Biochemist: The target is a bacterial plasmid stabilization protein: MRLVITEKAEKDLAGLDRRTSQRIRDAFDVMITNVNMVDLKKLKGTRDRWRLRVGDYRVLLQIVGDEATVYALRVKHRKEAYK

The starting design is a 94-residue minibinder: DKKYANIDVTVFGGWVEVEIEDPNGKDDVLGYQLYNIDEVAEIIANEVKEFIKENLGIDVSDEFVEEIKEEVKKAIEELVNEGKEEVVIYVDVN

The two are predicted to dock like this:
């Protein structure tokens, strides 16, 4: 399994503090080594889009070539509505 | 306890991405190409209905689903037209 972080995702990561950005990059390394160790869900309505959850952050992924290449497309923080 | 769902809506590269989450941490993630805001919002509202039924045990009315659809449609329009990065909709089903 090979990971490509897109320019857009790199900009997203650069906008985070260093500790948070590193935590997400560490989660990418875990995902590549053992996909069962990370919180992944496939997006309903898509053929190849997935969401990785890292704490309060979400990473949009695209998996191409039967898991040969994984593209990290965007990184975003989850926001809560009023309870 | 309260029964609700959070619907987190973002738009990226001609796609709408939705994360639905309940108070117990159950979630669903959706992604649709944004070919027609009204049709995509209707699909999302129906997925929210099914999420609420499966995870909260409540079968919401057709009128409630229509309200969800209008909120989702408004959220997509704000993301596309007003430069917002994320819109969260709170759905209270108590």
């Amino acid at each position: 399994m090979r990971l490509v972080i897109t320019e857009k995702a790199e900009k997203d990561l650069a906008g985070l503090d260093r500790r948070t950005s590193q935590r997400i990059r560490d989660a990418f390394d875990v995902m590549i080594t053992n996909v069962n160790m990370v919180d992944l869900k496939k997006l309903k309505g898509t053929r190849d889009r997935w969401r990785l959850r890292v704490g309060d952050y979400r990473v949009l992924l695209q998996i191409v070539g039967d898991e040969a290449t994984v593209y990290a497309l965007r990184v975003k923080h989850r926001k809560e509505a009023y309870k | 306890d309260k029964k609700y769902a959070n619907i987190d809506v973002t738009v990226f590269g001609g796609w709408v991405e939705v994360e639905i989450e309940d108070p117990n941490g159950k979630d669903d993630v959706l992604g649709y190409q944004l070919y027609n805001i009204d049709e995509v919002a209707e699909i999302i509202a129906n997925e929210v209905k099914e999420f609420i039924k499966e995870n909260l045990g409540i079968d919401v009315s057709d009128e409630f689903v229509e309200e969800i659809k209008e909120e989702v449609k408004k959220a997509i329009e704000e993301l596309v037209n007003e430069g917002k990065e994320e819109v969260v909709i709170y759905v209270d089903v108590n």

What does the site look like?

Structural biologist: It is a strongly basic surface of strands and loops. The target's K41, K44, R51, R53, R58, K76 and R78 accompany two hydrophobic residues, L43 and L60. The binder meets it with a sheet whose third strand makes backbone hydrogen bonds to target K41 and K44. Every structure and outcome here is predicted rather than measured.

Biochemist: How does the first trial, Y to V at position 32, affect the bound state?

Structural biologist: Its predicted stability is about the same, so Y32 stays. On the binder's third strand, the tyrosine rests against target G45. Valine makes no lasting contact, and binder Y90 also leaves target Y82, which suggests that neither contact is essential in this design.

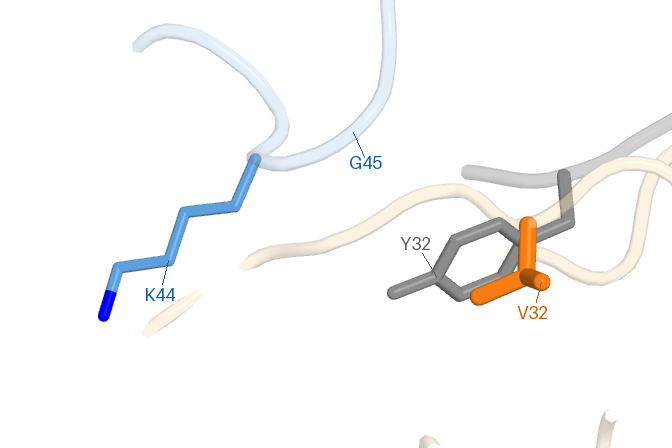
Y to V at position 32, with the old side chain gray, the new one orange and target K44 and G45 blue. Each close-up shows one of several predicted models, with close polar atoms joined by dashes; the description keeps to bonds found in a majority of the models.

Biochemist: Does E to H at position 21 cost affinity?

Structural biologist: Yes, the predicted loss is large. E21, on the second strand, forms salt bridges with target R53 and R78. With histidine, the binder cannot be placed reliably. Losing a negative charge beside two arginines is a plausible cause.

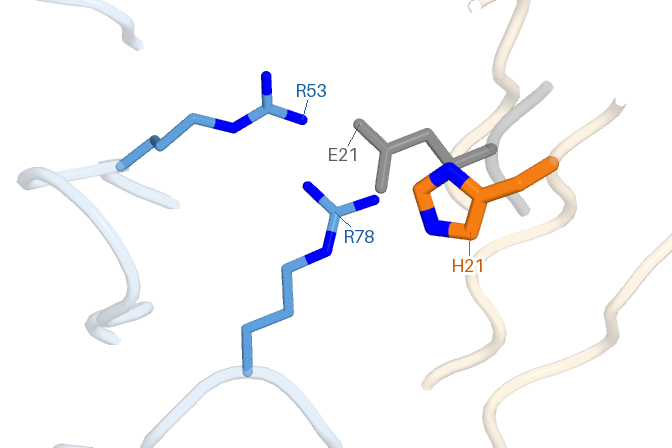
E to H at position 21, with target R53 and R78.

Biochemist: What does W to L at position 15 do to recognition of the target?

Structural biologist: Predicted recognition improves, and L15 enters the working design. The tryptophan on the second strand touches only target T46, while leucine reaches both T46 and R49. The smaller side chain may fit this spot more easily.

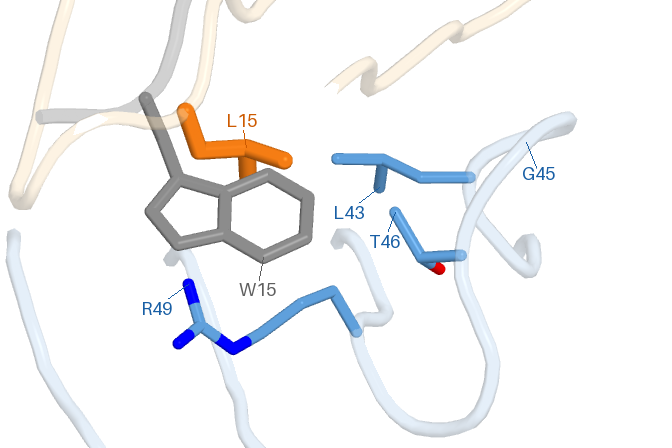
W to L at position 15, with target L43, G45, T46 and R49.

Biochemist: Is E to Q at position 19 worse at binding than the working design?

Structural biologist: No, they are predicted to be comparable, and E19 stays. This second-strand glutamate pairs with target R51 and R58. Glutamine merely lies against R58, while binder T10 gains a hydrogen bond to target K76. That bond may offset the missing salt bridges.

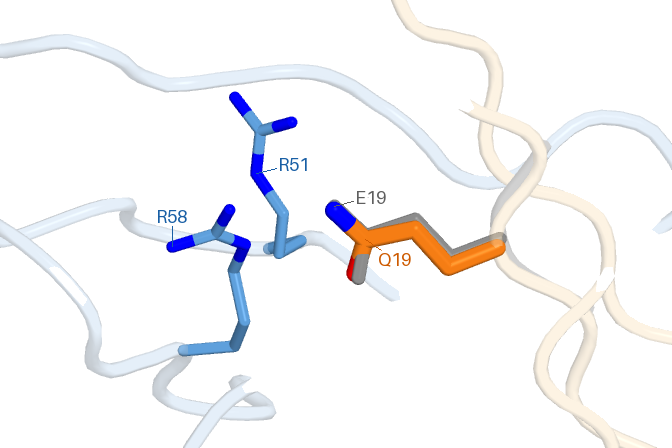
E to Q at position 19, with target R51 and R58.

Biochemist: Does E to Y at position 17 make a weaker binder?

Structural biologist: No, a far stronger one in the prediction, and the change is kept. In the working design, E17 on the second strand touches just target L60. Tyrosine lies against target L43, R51 and K76. Arginine and lysine have long hydrocarbon stems, which probably join the leucine in making a good seat for a ring. Binder F12 also gains contact with target R58 and V75, and binder D8 forms a salt bridge with target R78.

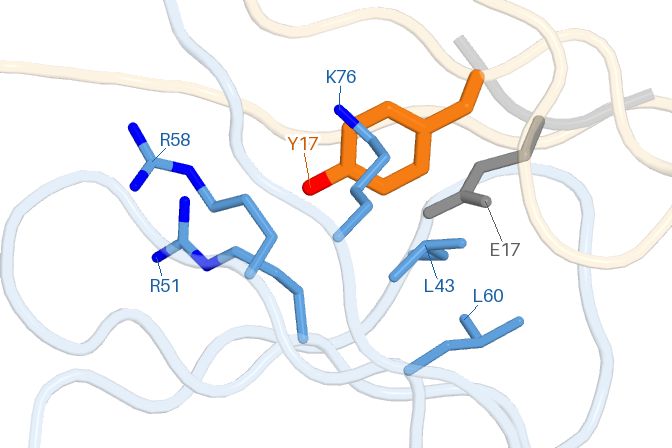
E to Y at position 17, with target L43, R51, R58, L60 and K76.

Biochemist: How would you characterise the bound state with F to R at position 12 and Y to H at position 17?

Structural biologist: It is predicted to be greatly destabilised. F12, on the first strand, nestles among target R58, V59, L60, R74, V75 and K76. Arginine gives up that packing and puts a positive charge near R74. Histidine at 17 keeps target L43 but loses R51 and K76. Both changes look harmful, though this trial cannot divide the blame.

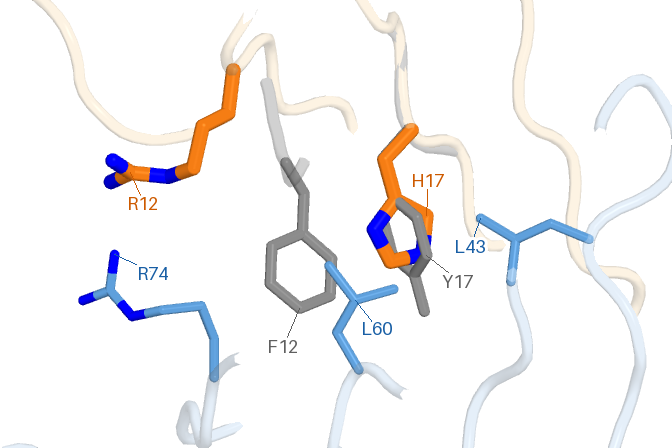
F to R at position 12 and Y to H at position 17, with the old binder overlaid on the new pose and target L43, L60 and R74.

Biochemist: Is affinity lost with Y to F at position 17 and D to E at position 28?

Structural biologist: No, predicted affinity rises, and both join the working design. Phenylalanine touches target L43, R51 and K76 just as tyrosine does, so the hydroxyl appears dispensable. On the third strand, E28 keeps the aspartate's packing and salt bridge with target K44. The contacts do not explain the gain, and neither change can take the credit alone.

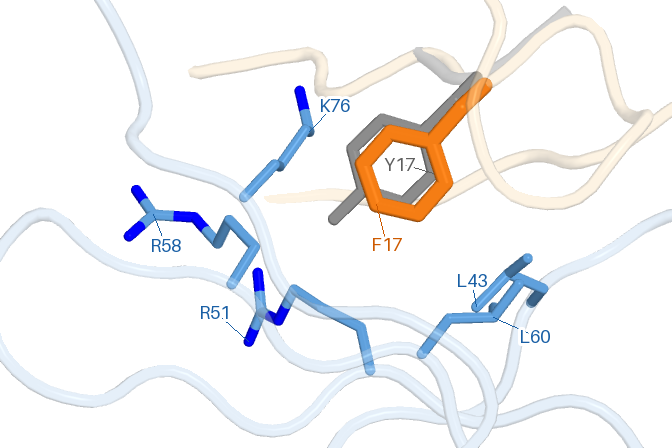
Y to F at position 17, with target L43, R51, R58, L60 and K76.

Biochemist: Help me understand how E to D at position 21 affects recognition.

Structural biologist: It looks essentially the same in the model, so E21 stays. The shorter acid still pairs with target R78, although binder E28 loses its salt bridge to target K44. Set beside the histidine trial, this suggests that charge matters more than length at 21.

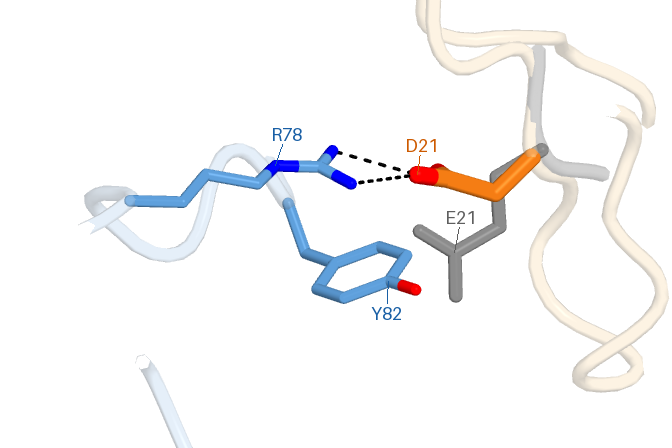
E to D at position 21, with target R78 and Y82.

Biochemist: Is binding worse with L to E at position 15 and V to F at position 29?

Structural biologist: Yes, it is predicted to be far worse. L15 by now only grazes the target, whereas glutamate forms a salt bridge with target R49. On the third strand, F29 retains valine's contacts with target K41, L43 and R51 and its backbone bond to K44. However, binder F12 loses target R58 and V59, and binder D8 loses R78. The added bulk may shift the sheet, but the two changes are not separated here.

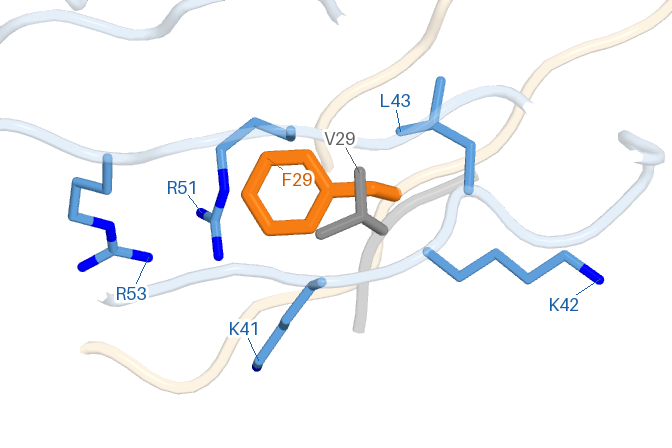
V to F at position 29, with target K41, K42, L43, R51 and R53.

Biochemist: Does Y to K at position 32 weaken the binder?

Structural biologist: Yes, computed binding is much weaker. The contact with target G45 disappears, and lysine finds no stable partner. Valine loses the same contact harmlessly in the starting design, so the likelier problem is an added positive charge near such a basic surface.

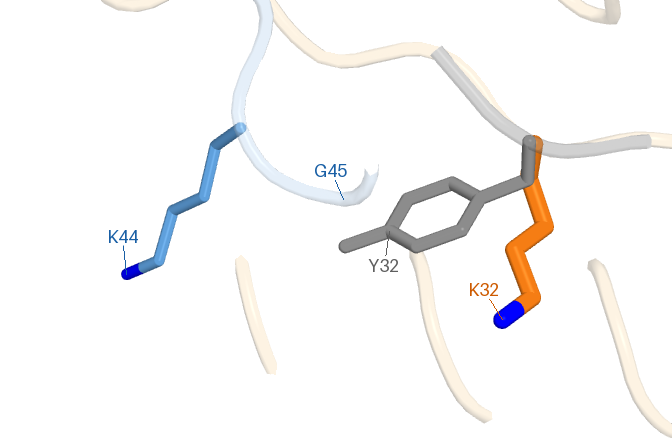
Y to K at position 32, with target K44 and G45.

Biochemist: What happens to the bound state with D to Y at position 27 and Y to F at position 32?

Structural biologist: The modelled complex is strongly destabilised. D27, on the third strand, forms salt bridges with target K41, R51 and R53, plus a backbone hydrogen bond to K41. Tyrosine still touches K41 but trades those bonds for hydrogen bonds to target D39 and R51. F32 keeps the contact with target G45. That points to the lost acid, although its effect is not isolated.

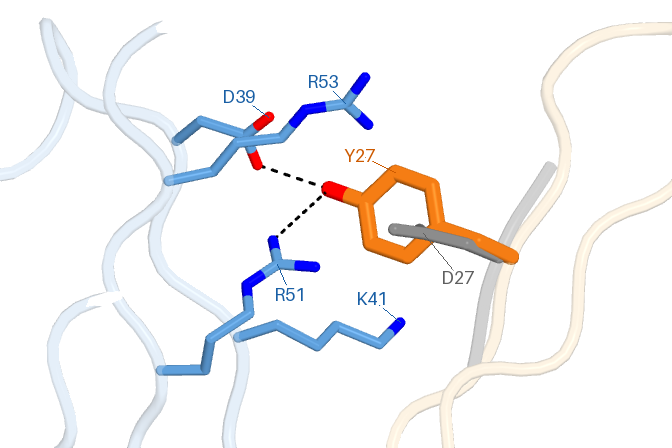
D to Y at position 27, with target D39, K41, R51 and R53.

Biochemist: Does the variant with E to Q at position 85 lose affinity?

Structural biologist: No, predicted affinity is preserved, and the working design stays as it is. E85 sits in a loop and only brushes target K79, while glutamine has no persistent contact. This charge seems to contribute little.

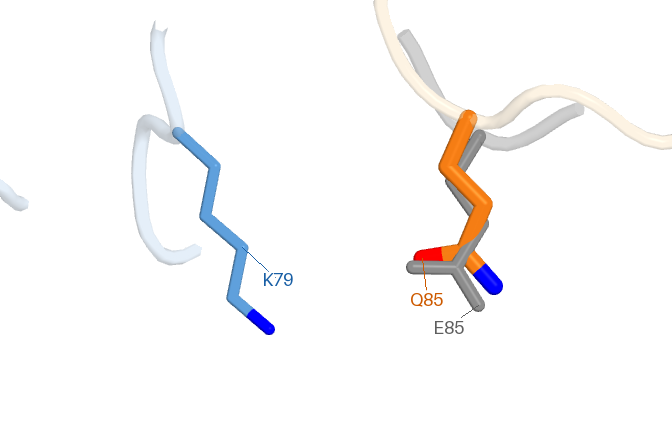
E to Q at position 85, with target K79.

Biochemist: And how does recognition respond to E to Y at position 85?

Structural biologist: It is predicted to suffer. Tyrosine only skims target K76, H77 and K79. Meanwhile binder E21 loses its salt bridge to target R78, and binder E86 its hydrogen bond to the backbone of K79. The ring may unsettle better contacts than it supplies.

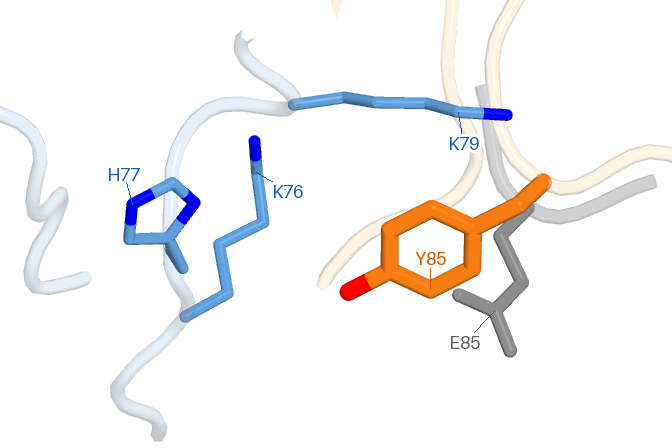
E to Y at position 85, with target K76, H77 and K79.

Biochemist: Is F to I at position 17, together with E to G at position 21, worse than the working design?

Structural biologist: Yes, predicted binding is far worse. Isoleucine holds on to target L43 but misses R51 and K76, and glycine gives up the salt bridge to target R78. Glycine also tends to destabilise strands. Either change could account for the drop.

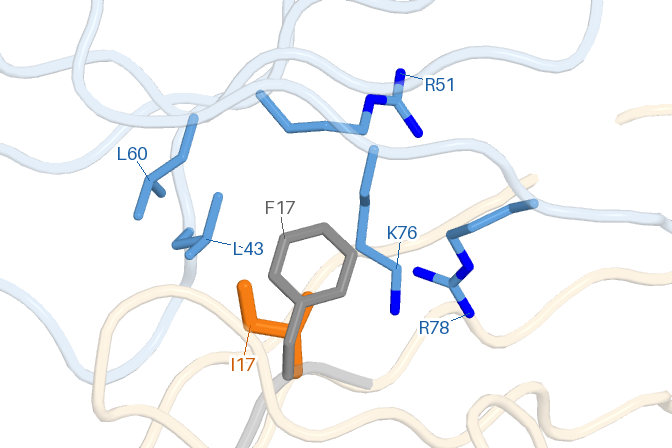
F to I at position 17, with target L43, R51, L60, K76 and R78.

Biochemist: Does F to Y at position 12 give a weaker binder?

Structural biologist: Yes, a much weaker one is predicted. Of phenylalanine's broad set of target contacts, tyrosine keeps only L60 and R74. Binder D8 also switches from target R78 to K76. The pocket probably cannot accommodate a hydroxyl without the binder shifting.

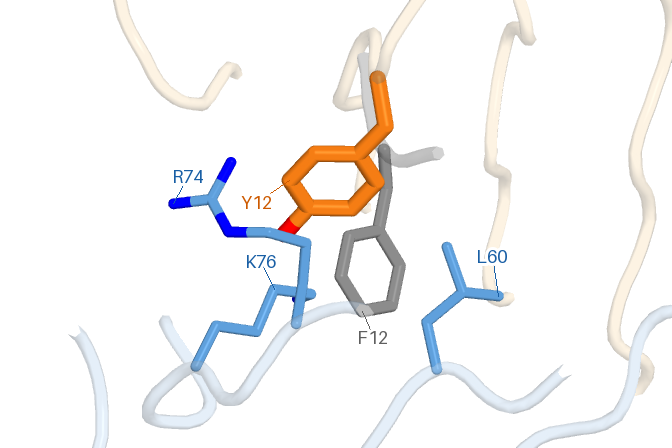
F to Y at position 12, with the old binder overlaid on the new pose and target L60, R74 and K76.

Biochemist: What is the impact of V to Y at position 29 on the bound state?

Structural biologist: It is greatly destabilised in the prediction. Tyrosine keeps valine's contacts and even adds hydrogen bonds to target R51 and R58. Yet binder F12 loses target R58 and V59, and binder D8 loses R78, just as in the trial containing F29. A large ring here seems to disturb the fit of the first strand.

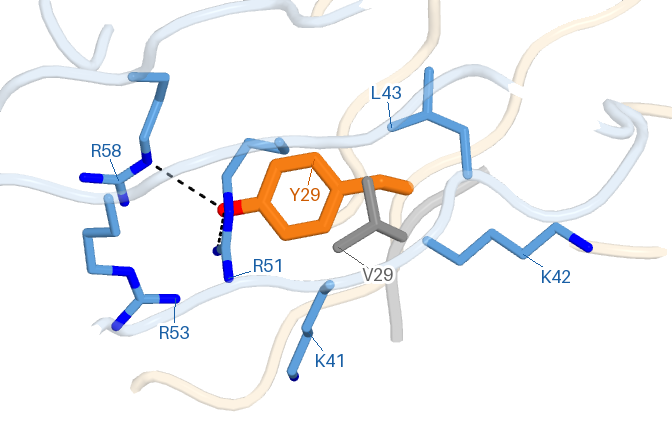
V to Y at position 29, with target K41, K42, L43, R51, R53 and R58.

Biochemist: Do E to D at position 19 and L to K at position 30 reduce affinity?

Structural biologist: Yes, predicted affinity falls sharply. In the working design, E19 pairs with target R51 and R58, and third-strand L30 leans on target K44. The variant has no trustworthy bound arrangement, so its contacts cannot be read. A shorter acid might reach poorly, and lysine might repel K44.

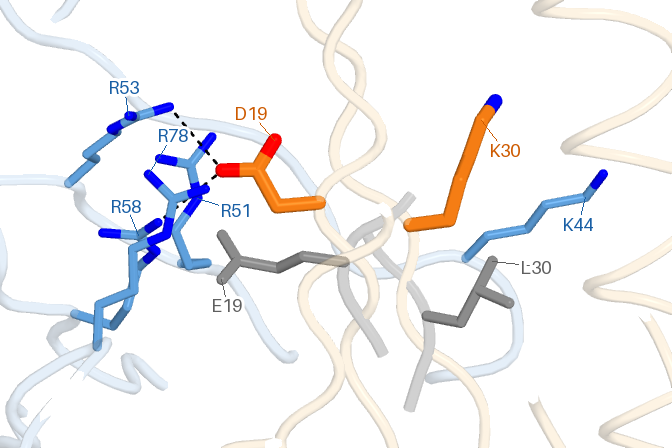
E to D at position 19 and L to K at position 30, with target K44, R51, R53, R58 and R78.

Biochemist: I wonder what G to R at position 13 does to recognition.

Structural biologist: Modelled recognition suffers badly. This loop glycine makes glancing contact with target L60 and R74. Arginine finds no lasting partner, and its neighbour F12 loses target R58 and V59. Bulk, positive charge or the loss of glycine's backbone freedom could each be responsible.

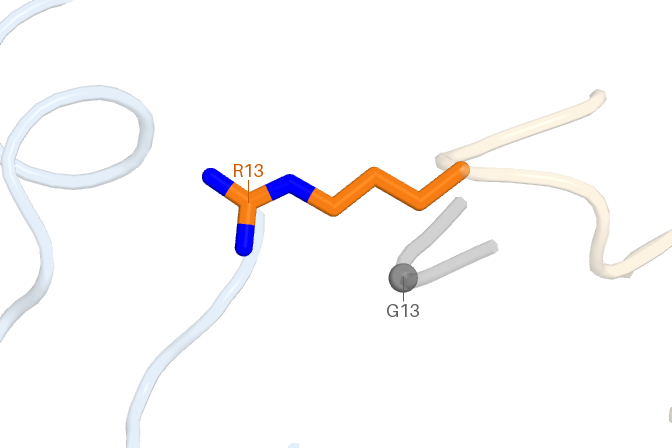
G to R at position 13, with the old binder overlaid on the new pose.

Biochemist: With E to D at position 28 and E to Q at position 86, is binding worse than in the working design?

Structural biologist: Yes, it is predicted to be worse. D28 retains the packing and salt bridge with target K44. In the binder's loop, Q86 still touches target K79 and bonds to its backbone, adding a hydrogen bond to the backbone of target E80. These contacts do not explain the decline, though the binder does lose a negative charge.

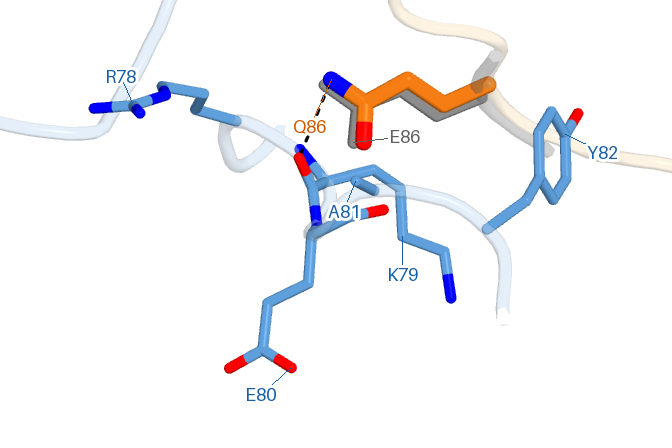
E to Q at position 86, with target R78, K79, E80, A81 and Y82.

Biochemist: Which design comes out best overall?

Structural biologist: The one carrying W to L at position 15, E to F at position 17 and D to E at position 28. It is predicted to bind far better than the starting design, with a confidently modelled interface.

Its sequence is: DKKYANIDVTVFGGLVFVEIEDPNGKDEVLGYQLYNIDEVAEIIANEVKEFIKENLGIDVSDEFVEEIKEEVKKAIEELVNEGKEEVVIYVDVN

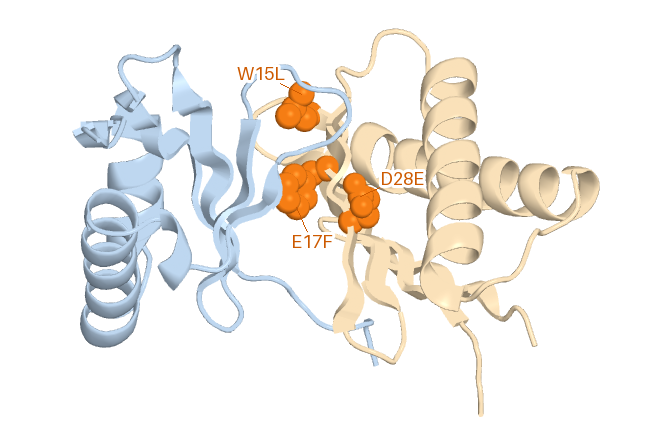
The whole final complex, with the target pale blue, the binder pale orange and the side chains that differ from the start as orange spheres.

Biochemist: So what does this target want from a binder?

Structural biologist: The predictions favor an acidic sheet with two aromatic anchors. At binder position 12 they favor phenylalanine, lodged around target L60 and R74, where even tyrosine fares badly. At 17 they favor phenylalanine or tyrosine across target L43, R51 and K76. Leucine is preferred to tryptophan at 15, and a compact valine suits 29, which joins G31 in pairing with the backbone of target K44.

Around that core, binder acids at 8, 19, 21, 27 and 28 meet the target's lysines and arginines. The case for a negative charge is clearest at 21 and suggestive at 27, while 19 tolerates glutamine. The predictions argue against positive charge at 32 and probably at 12 and 30, against arginine in place of G13, and against large rings at 29 or 85. They favor preserving the fit of F12 over adding polar contacts that disturb it.